Client: Which surface does this nanobody cover? The target is a metal-sulfur cluster assembly factor from a Dehalococcoidia bacterium.

Target sequence: MEEITKEELVEVIRAQLQDVYDPEFGFNIIELGLVYDIQVNDGVAEITMTFTTPFCPYGPALIEQTRLKVLEIPEITDVKVNITFDPPWDPRVHASEDVKLLLGMTGITSLLAGGGEDLD

Starting nanobody: QVQLQESGGGLVQAGGSLRLSCAASGRTDGINAFGWFRQAPGTEREFVAAILSINDRTYYADSVKGRFTISIDKAKNTVYLQMNSLKPEDTAVYYCAAFVQRRGRPLRVYWGQGTQVTVSS

This is the structural model for those sequences.
């Protein structure tokens, strides 16, 4: 009755991650589309995410902030953060519509705004 | 909560210059970025330029790189678009946008009313 489902707990985790900010862009990692997957089993959260570049100097700090933020949730006892670059982060695909708009990655002109001619 | 007022539009001959201004007022805390967008009749609104508040990093559409410069005066909460070497295809209504992210809230975009730029051949 007051039991939280796995799906509800994933959404609580996602909401908490909106308070984890990328220091290069100043937007949270959810809006940037850096979080690829969230799983939770028996109080253990497993977060699969990426960075805006493969050699992000802020990577370790971002991992720790992600871990600590999810650990604030009472139902969570441990957090595993998995970093992947497959697929590579592509803001034209992964970012929120508002971040895409800012970066010129929506509509018919989006390929022109990002300097991503190598993607044709 | 954020009000944006554009100015500086007008009629100019090809090769000329204009400087657009966008003054932000109201609750200006939490503005993460400013952007300029434009829309010509019969087209979708398109990105022109943006500047991030955190580090003043700028982004430009390929069609305006080298000709347009975005800048900000943080003391006045005013963003500018310097438009040089104007072409007839730059004719559009230009809109200022503010991208606001406050803790615990989704990202919000606020728009100005737009200012007309007309470049005659």

Consultant: It covers the target's loop from Tyr21 to Asn28 and a largely hydrophobic helical patch from Asp98 to Leu103. Numbering is sequential along each chain, not an antibody scheme. Every structure and outcome here is a computed prediction, with no experiment behind it.

Client: The first mutant is F99L+R102K+L107I, all in the binder's CDR3.

Consultant: Phe99 rests on the target's Leu101 and Leu102, Arg102 grazes its Tyr21, and Leu107 meets its Phe27, Glu31 and Asp98. The mutant scores far below the starting design, with no reliable pose. Reshaping two hydrophobic contacts may spoil the fit, though no single swap can be blamed.

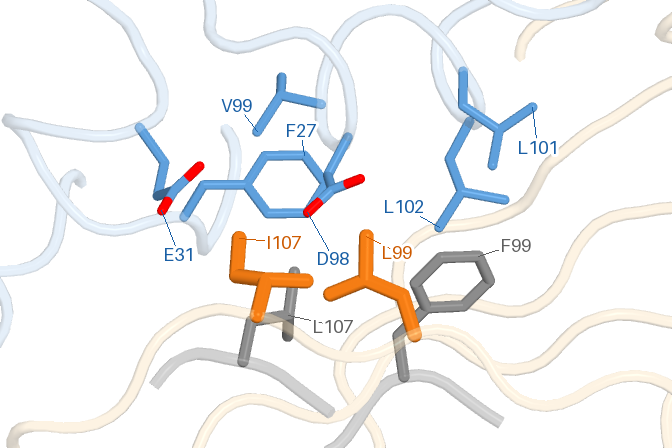
L107I and F99L near target Phe27, Leu101 and Leu102, with old side chains gray, new ones orange and target residues blue. Only one of the repeated predictions is pictured each time, with dashes for its possible hydrogen bonds; the discussion ignores those that don't recur across predictions.

Client: What about N32S+R102E?

Consultant: In CDR1, Asn32 touches the target's Phe27 and hydrogen-bonds to its Gly26 backbone, while Arg102 has just that brush with Tyr21. The modelled interaction gets stronger, making this the current lead. Ser32 keeps only the Phe27 contact, and Glu102 has no steady partner. However, binder Ala33 now reaches Phe27, and binder Gln101 gains hydrogen bonds to the Gly26 backbone and to Asn28. The smaller serine may let its neighbors settle closer, but the two swaps share the credit.

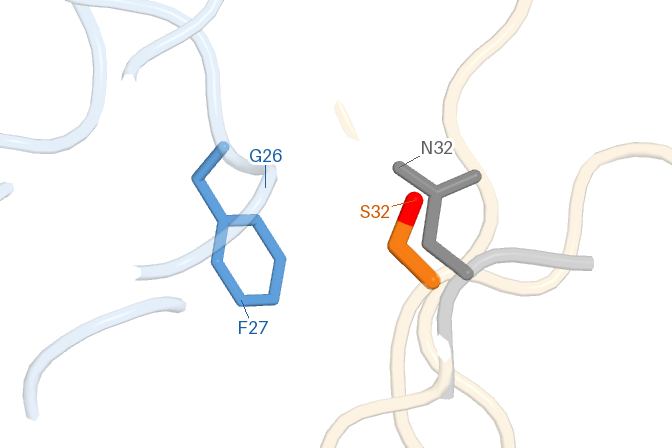
N32S beside target Gly26 and Phe27.

Client: And A33M+L52F+I54V on that lead?

Consultant: Ala33 sits against the target's Phe27 and Leu102. In CDR2, Leu52 touches target Phe25, and Ile54 covers Pro23, Phe25 and Gly26. This mutant is predicted to bind far worse and finds no dependable placement. Methionine and phenylalanine may crowd an already snug fit.

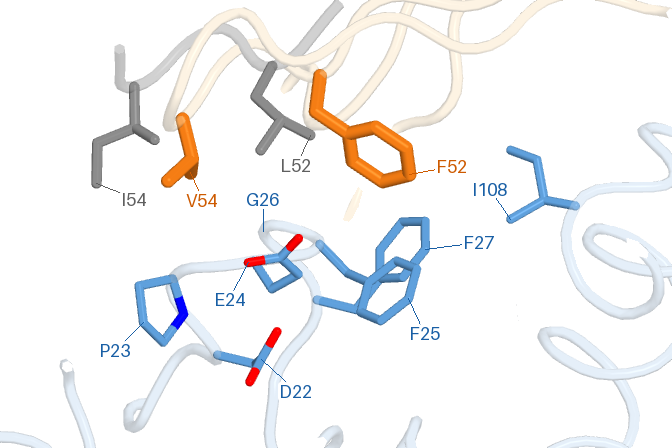
L52F and I54V along target Pro23 to Phe27.

Client: How does I54Q+N55Y fare?

Consultant: Ile54 lies on that same target loop, and Asn55 hydrogen-bonds to the backbone of target Glu24. The modelled interaction gets much weaker, and the pose is uncertain. Glutamine is more polar than isoleucine, and tyrosine probably cannot reproduce asparagine's short-reach bond.

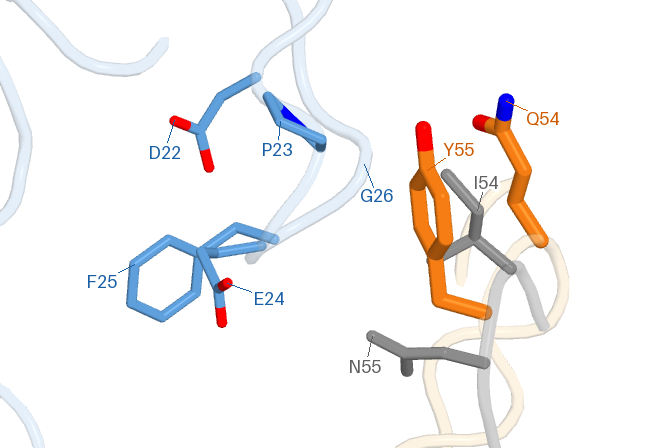
I54Q and N55Y beside target Pro23 to Gly26.

Client: Take F34L+N55T+G104W.

Consultant: Phe34 in CDR1 skims target Leu102, Asn55 holds the Glu24 backbone, and the binder's Gly104 bonds through its own backbone to target Asp19. The result scores far below the current lead, without a trustworthy pose. Glycine allows backbone angles that tryptophan resists, so CDR3 may be distorted, and the Asn55 bond is also at risk.

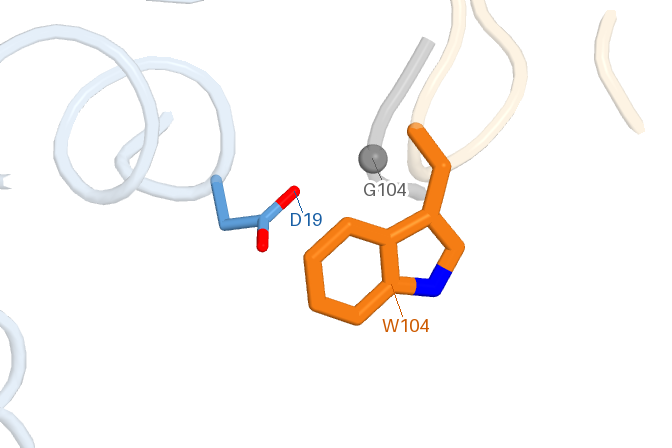
G104W, overlaid on the lead's pose, near target Asp19.

Client: What happens with N55R+F99I+G104N?

Consultant: Asn55 and Gly104 make those bonds to Glu24 and Asp19, and Phe99 spans the target's Phe27, Leu101 and Leu102. Predicted binding is far worse, and no clear arrangement emerges. Three separate footholds change together, so any could be responsible.

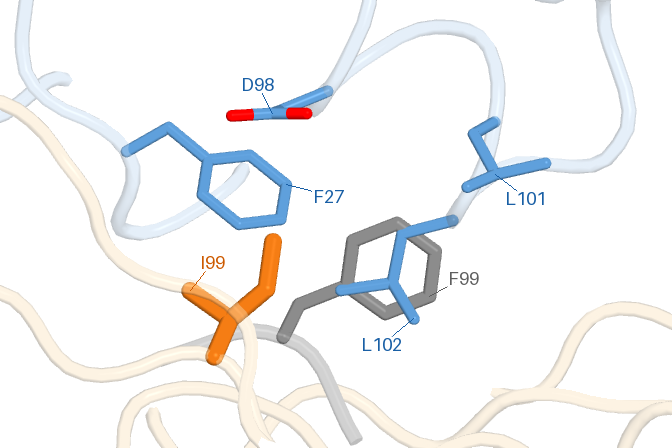
F99I among target Phe27, Asp98, Leu101 and Leu102.

Client: Consider G30S+S32R+S53R.

Consultant: Gly30 in CDR1 and Ser53 in CDR2 have no lasting target contact, while Ser32 touches Phe27. The mutant scores below the current lead. Arg32 reaches the target's Tyr21 and Phe27, and binder Arg103 rests on Asp19. Yet Ala33 and Gln101 both lose Phe27, and Gln101 loses its Gly26 bond. A long side chain at 32 plausibly displaces its neighbors, costing more than it adds.

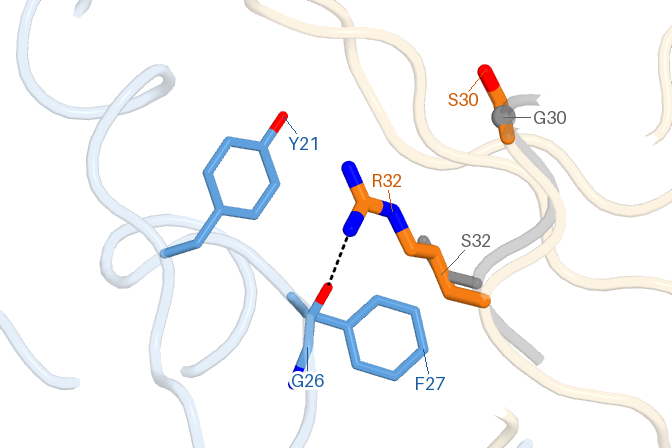
S32R and G30S near target Tyr21, Gly26 and Phe27.

Client: What do the predictions say of L52F+I54Y+R103L?

Consultant: Leu52 and Ile54 cover the target loop around Phe25. Arg103 in CDR3 forms a salt bridge with target Asp19, but also lies near the like-charged Lys69. The modelled interaction becomes far weaker, with the pose unresolved. Two aromatic rings may be too bulky for the loop, and leucine offers Asp19 no polar partner.

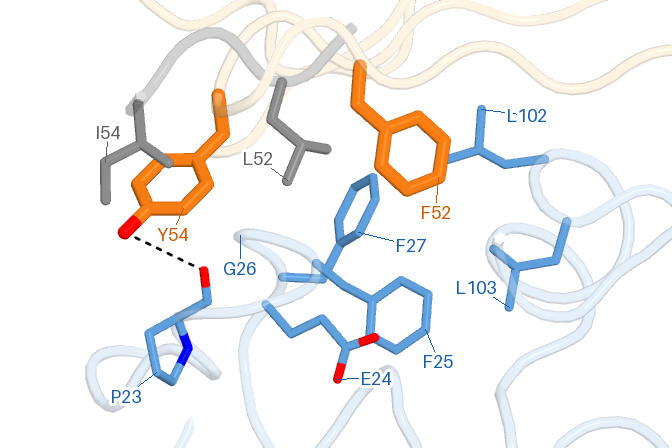
I54Y and L52F near target Pro23 to Phe27.

Client: And S32I+L52Q+I54S?

Consultant: Ser32 meets the target's Phe27, Leu52 its Phe25, and Ile54 its Pro23, Phe25 and Gly26. This combination is predicted to bind much worse and yields no convincing pose. Polar replacements probably strip hydrophobic cover from the loop, while isoleucine may crowd position 32.

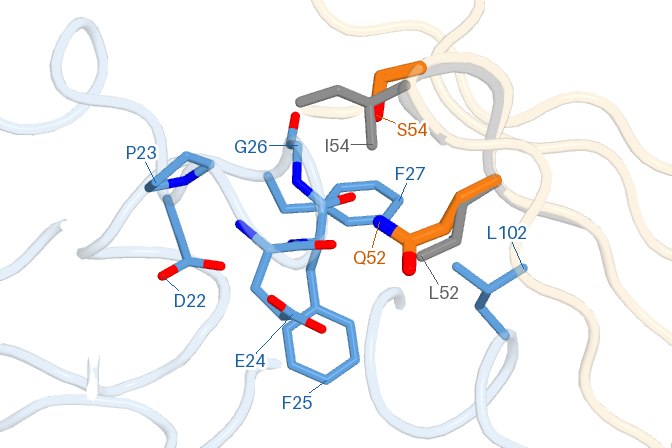
I54S and L52Q, overlaid on the lead's pose, along target Pro23 to Phe27.

Client: How about R57T+R103Y+R105E?

Consultant: Arg57 in CDR2 starts out paired with target Glu24, but in the current lead neither it nor Arg105 in CDR3 has a steady contact. Arg103 sits between Asp19 and Lys69. The mutant scores above the current lead and replaces it. Tyr103 lies against Asp19 and hydrogen-bonds to Lys69, Glu105 grazes target Gln18, and Thr57 stays free. Relieving repulsion from Lys69 is a likely contribution, although three swaps arrive together.

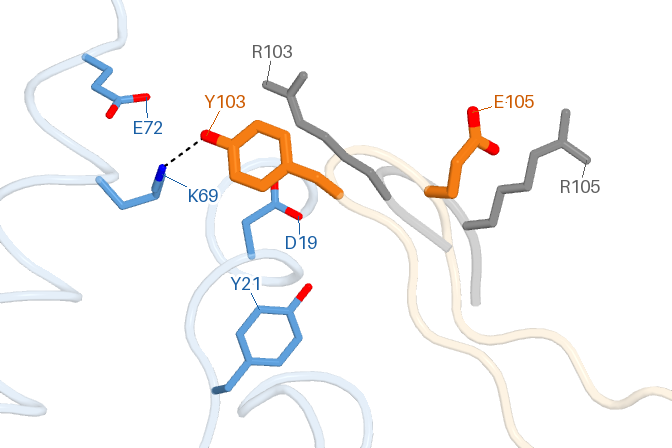
R103Y and R105E near target Asp19, Tyr21, Lys69 and Glu72.

Client: What does S53W do alone?

Consultant: Ser53 sits between Leu52 and Ile54 with no regular target partner. Predicted binding improves, and this becomes the current lead. Trp53 makes no steady target contact either, so the contacts do not explain the gain. It might support the shape of CDR2, but that is conjecture.

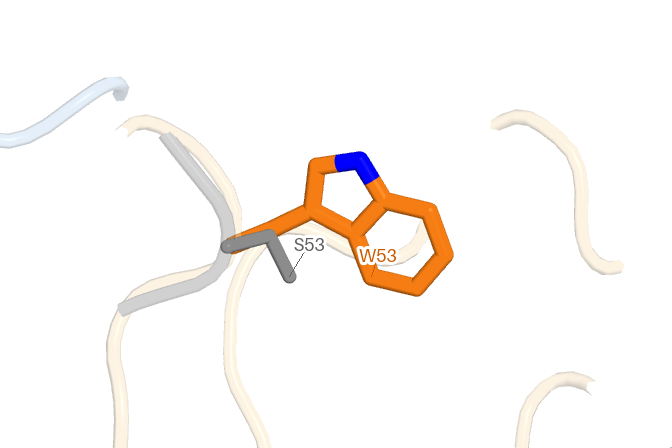
S53W, with no target residue near enough to draw.

Client: Now F34W+N55D+F99M.

Consultant: Phe34 brushes target Leu102, Asn55 bonds to the Glu24 backbone, and Phe99 joins Phe27 to Leu101 and Leu102. The modelled interaction gets much weaker, and the nanobody docks differently. Met99 lands on the target's Phe55 and Phe85, Trp34 skims that Phe55, and Asp55 skims target Pro88. Losing the ring at 99 may release the original site, and aspartate lacks asparagine's side-chain hydrogen-bond donor.

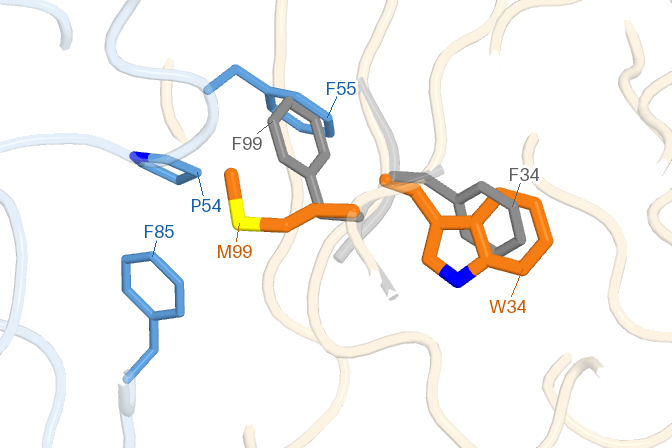
F99M and F34W, with the two binders superimposed, near target Pro54, Phe55 and Phe85.

Client: What about Y103R by itself?

Consultant: In the current lead, Tyr103 rests on target Asp19, without a steady Lys69 bond. Restoring arginine scores far below that lead. Arg103 only brushes Asp19 and Tyr21 and does not recover its salt bridge, though binder Leu107 gains a backbone bond to Glu31. This isolates tyrosine's value in the present design, probably because a neutral ring fits better than a positive charge near Lys69.

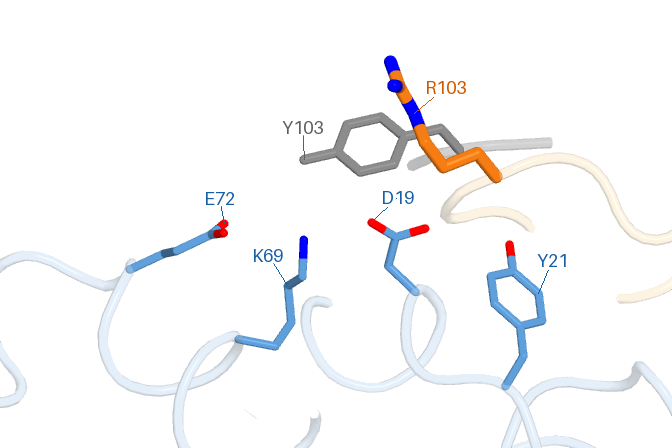
Y103R near target Asp19, Tyr21, Lys69 and Glu72.

Client: And A50Y+L52S?

Consultant: Ala50 in CDR2 touches target Leu102, and Leu52 touches Phe25. The pair is predicted to bind far worse, with no credible pose. Tyrosine may overfill alanine's space, while serine would leave Phe25 poorly covered.

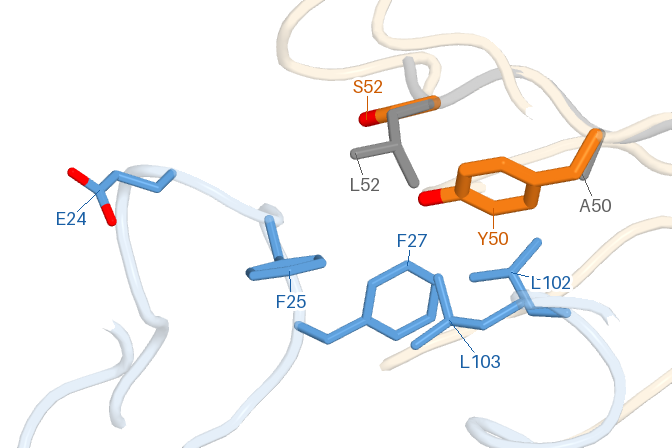
A50Y and L52S, overlaid on the lead's pose, near target Phe25 and Leu102.

Client: How does F99I do on its own?

Consultant: Phe99 contacts the target's Phe27, Leu101 and Leu102. With this one swap, the modelled interaction gets far weaker. The pose changes, placing Ile99 against the target's Pro54, Phe55 and Phe85. Hydrophobicity alone seems insufficient, and the broad ring is probably needed to bridge loop and helix. That fits the poor results of the mutants carrying leucine or methionine here.

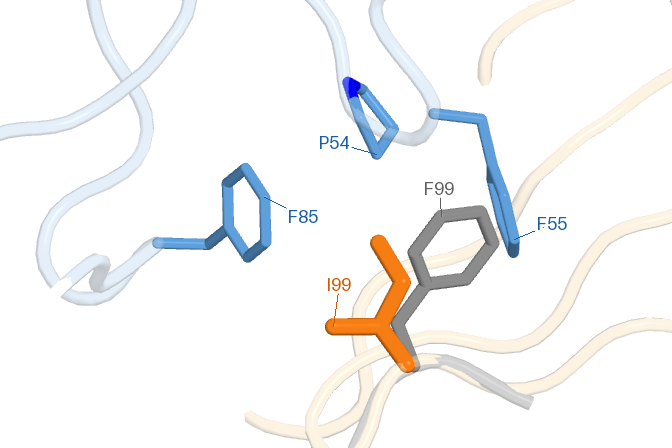
F99I, with the two binders superimposed, near target Pro54, Phe55 and Phe85.

Client: What of I54S+N55K?

Consultant: Ile54 lies on the target's Pro23 and Gly26, and Asn55 bonds to its Glu24 backbone. The mutant scores far below the current lead and cannot be placed reliably. Lysine might seem a match for Glu24, but the existing bond is to the backbone, which likely suits a short amide. Serine also offers little packing surface.

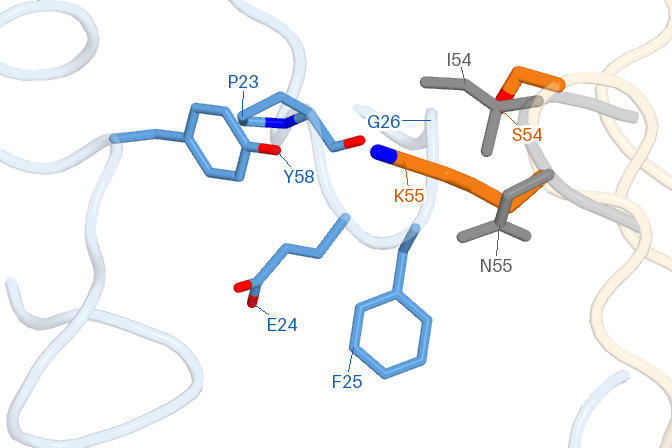
N55K and I54S, overlaid on the lead's pose, beside target Pro23 to Gly26.

Client: And A33G+Y103P+G104D?

Consultant: Ala33 touches the target's Phe27 and Leu102, while the binder's Tyr103 and Gly104 both engage Asp19. Predicted binding is much worse, and the pose is undetermined. Glycine removes a packing methyl, proline may bend CDR3, and aspartate could repel Asp19.

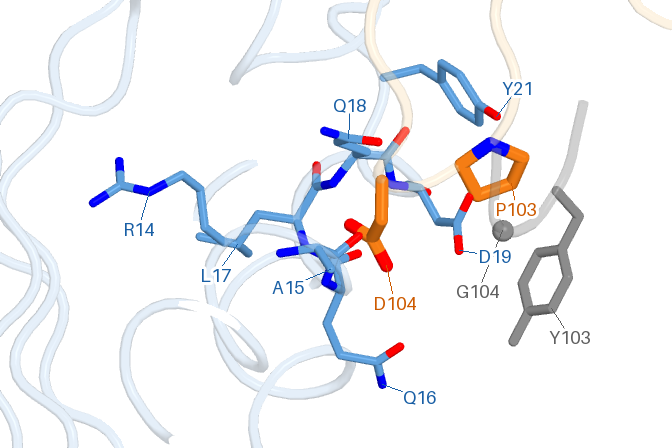
G104D and Y103P, overlaid on the lead's pose, near target Gln18, Asp19 and Tyr21.

Client: Which design comes out best overall?

Consultant: The one carrying N32S+S53W+R57T+R102E+R103Y+R105E. It is predicted to bind far better than the starting nanobody, with a confidently modelled interface.

Final sequence: QVQLQESGGGLVQAGGSLRLSCAASGRTDGISAFGWFRQAPGTEREFVAAILWINDTTYYADSVKGRFTISIDKAKNTVYLQMNSLKPEDTAVYYCAAFVQEYGEPLRVYWGQGTQVTVSS

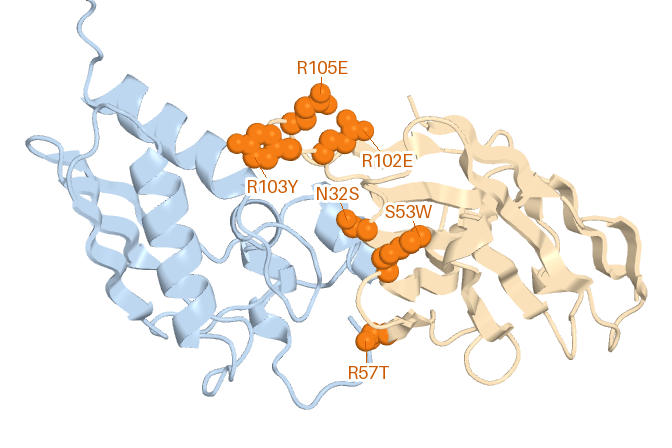
The final complex, with the target pale blue, the binder pale orange and side chains that differ from the start as orange spheres.

Client: So what does this target want from a binder?

Consultant: The predictions favor hydrophobic cover over both its loop and its helical patch. Single swaps give the firmest evidence, supporting phenylalanine at binder position 99, tyrosine over arginine at 103 beside target Asp19, and, without an evident contact, tryptophan at 53.

Combined swaps suggest keeping small residues at 32, 33 and 50, aliphatic Leu52 and Ile54 on the target loop, Asn55 for the Glu24 backbone, and glycine at 104 for Asp19. Binder Gln101 supplies hydrogen bonds to Gly26 and Asn28, and Leu107 covers Phe27. Framework Phe37, Phe47 and Trp111, with Tyr59 and Val109, cover the helical patch, although neither they nor Gln101 are varied here.

The predictions argue against an aliphatic residue at 99, positive charge near target Lys69, added bulk at the small positions, and polar or aromatic replacements at 52 and 54.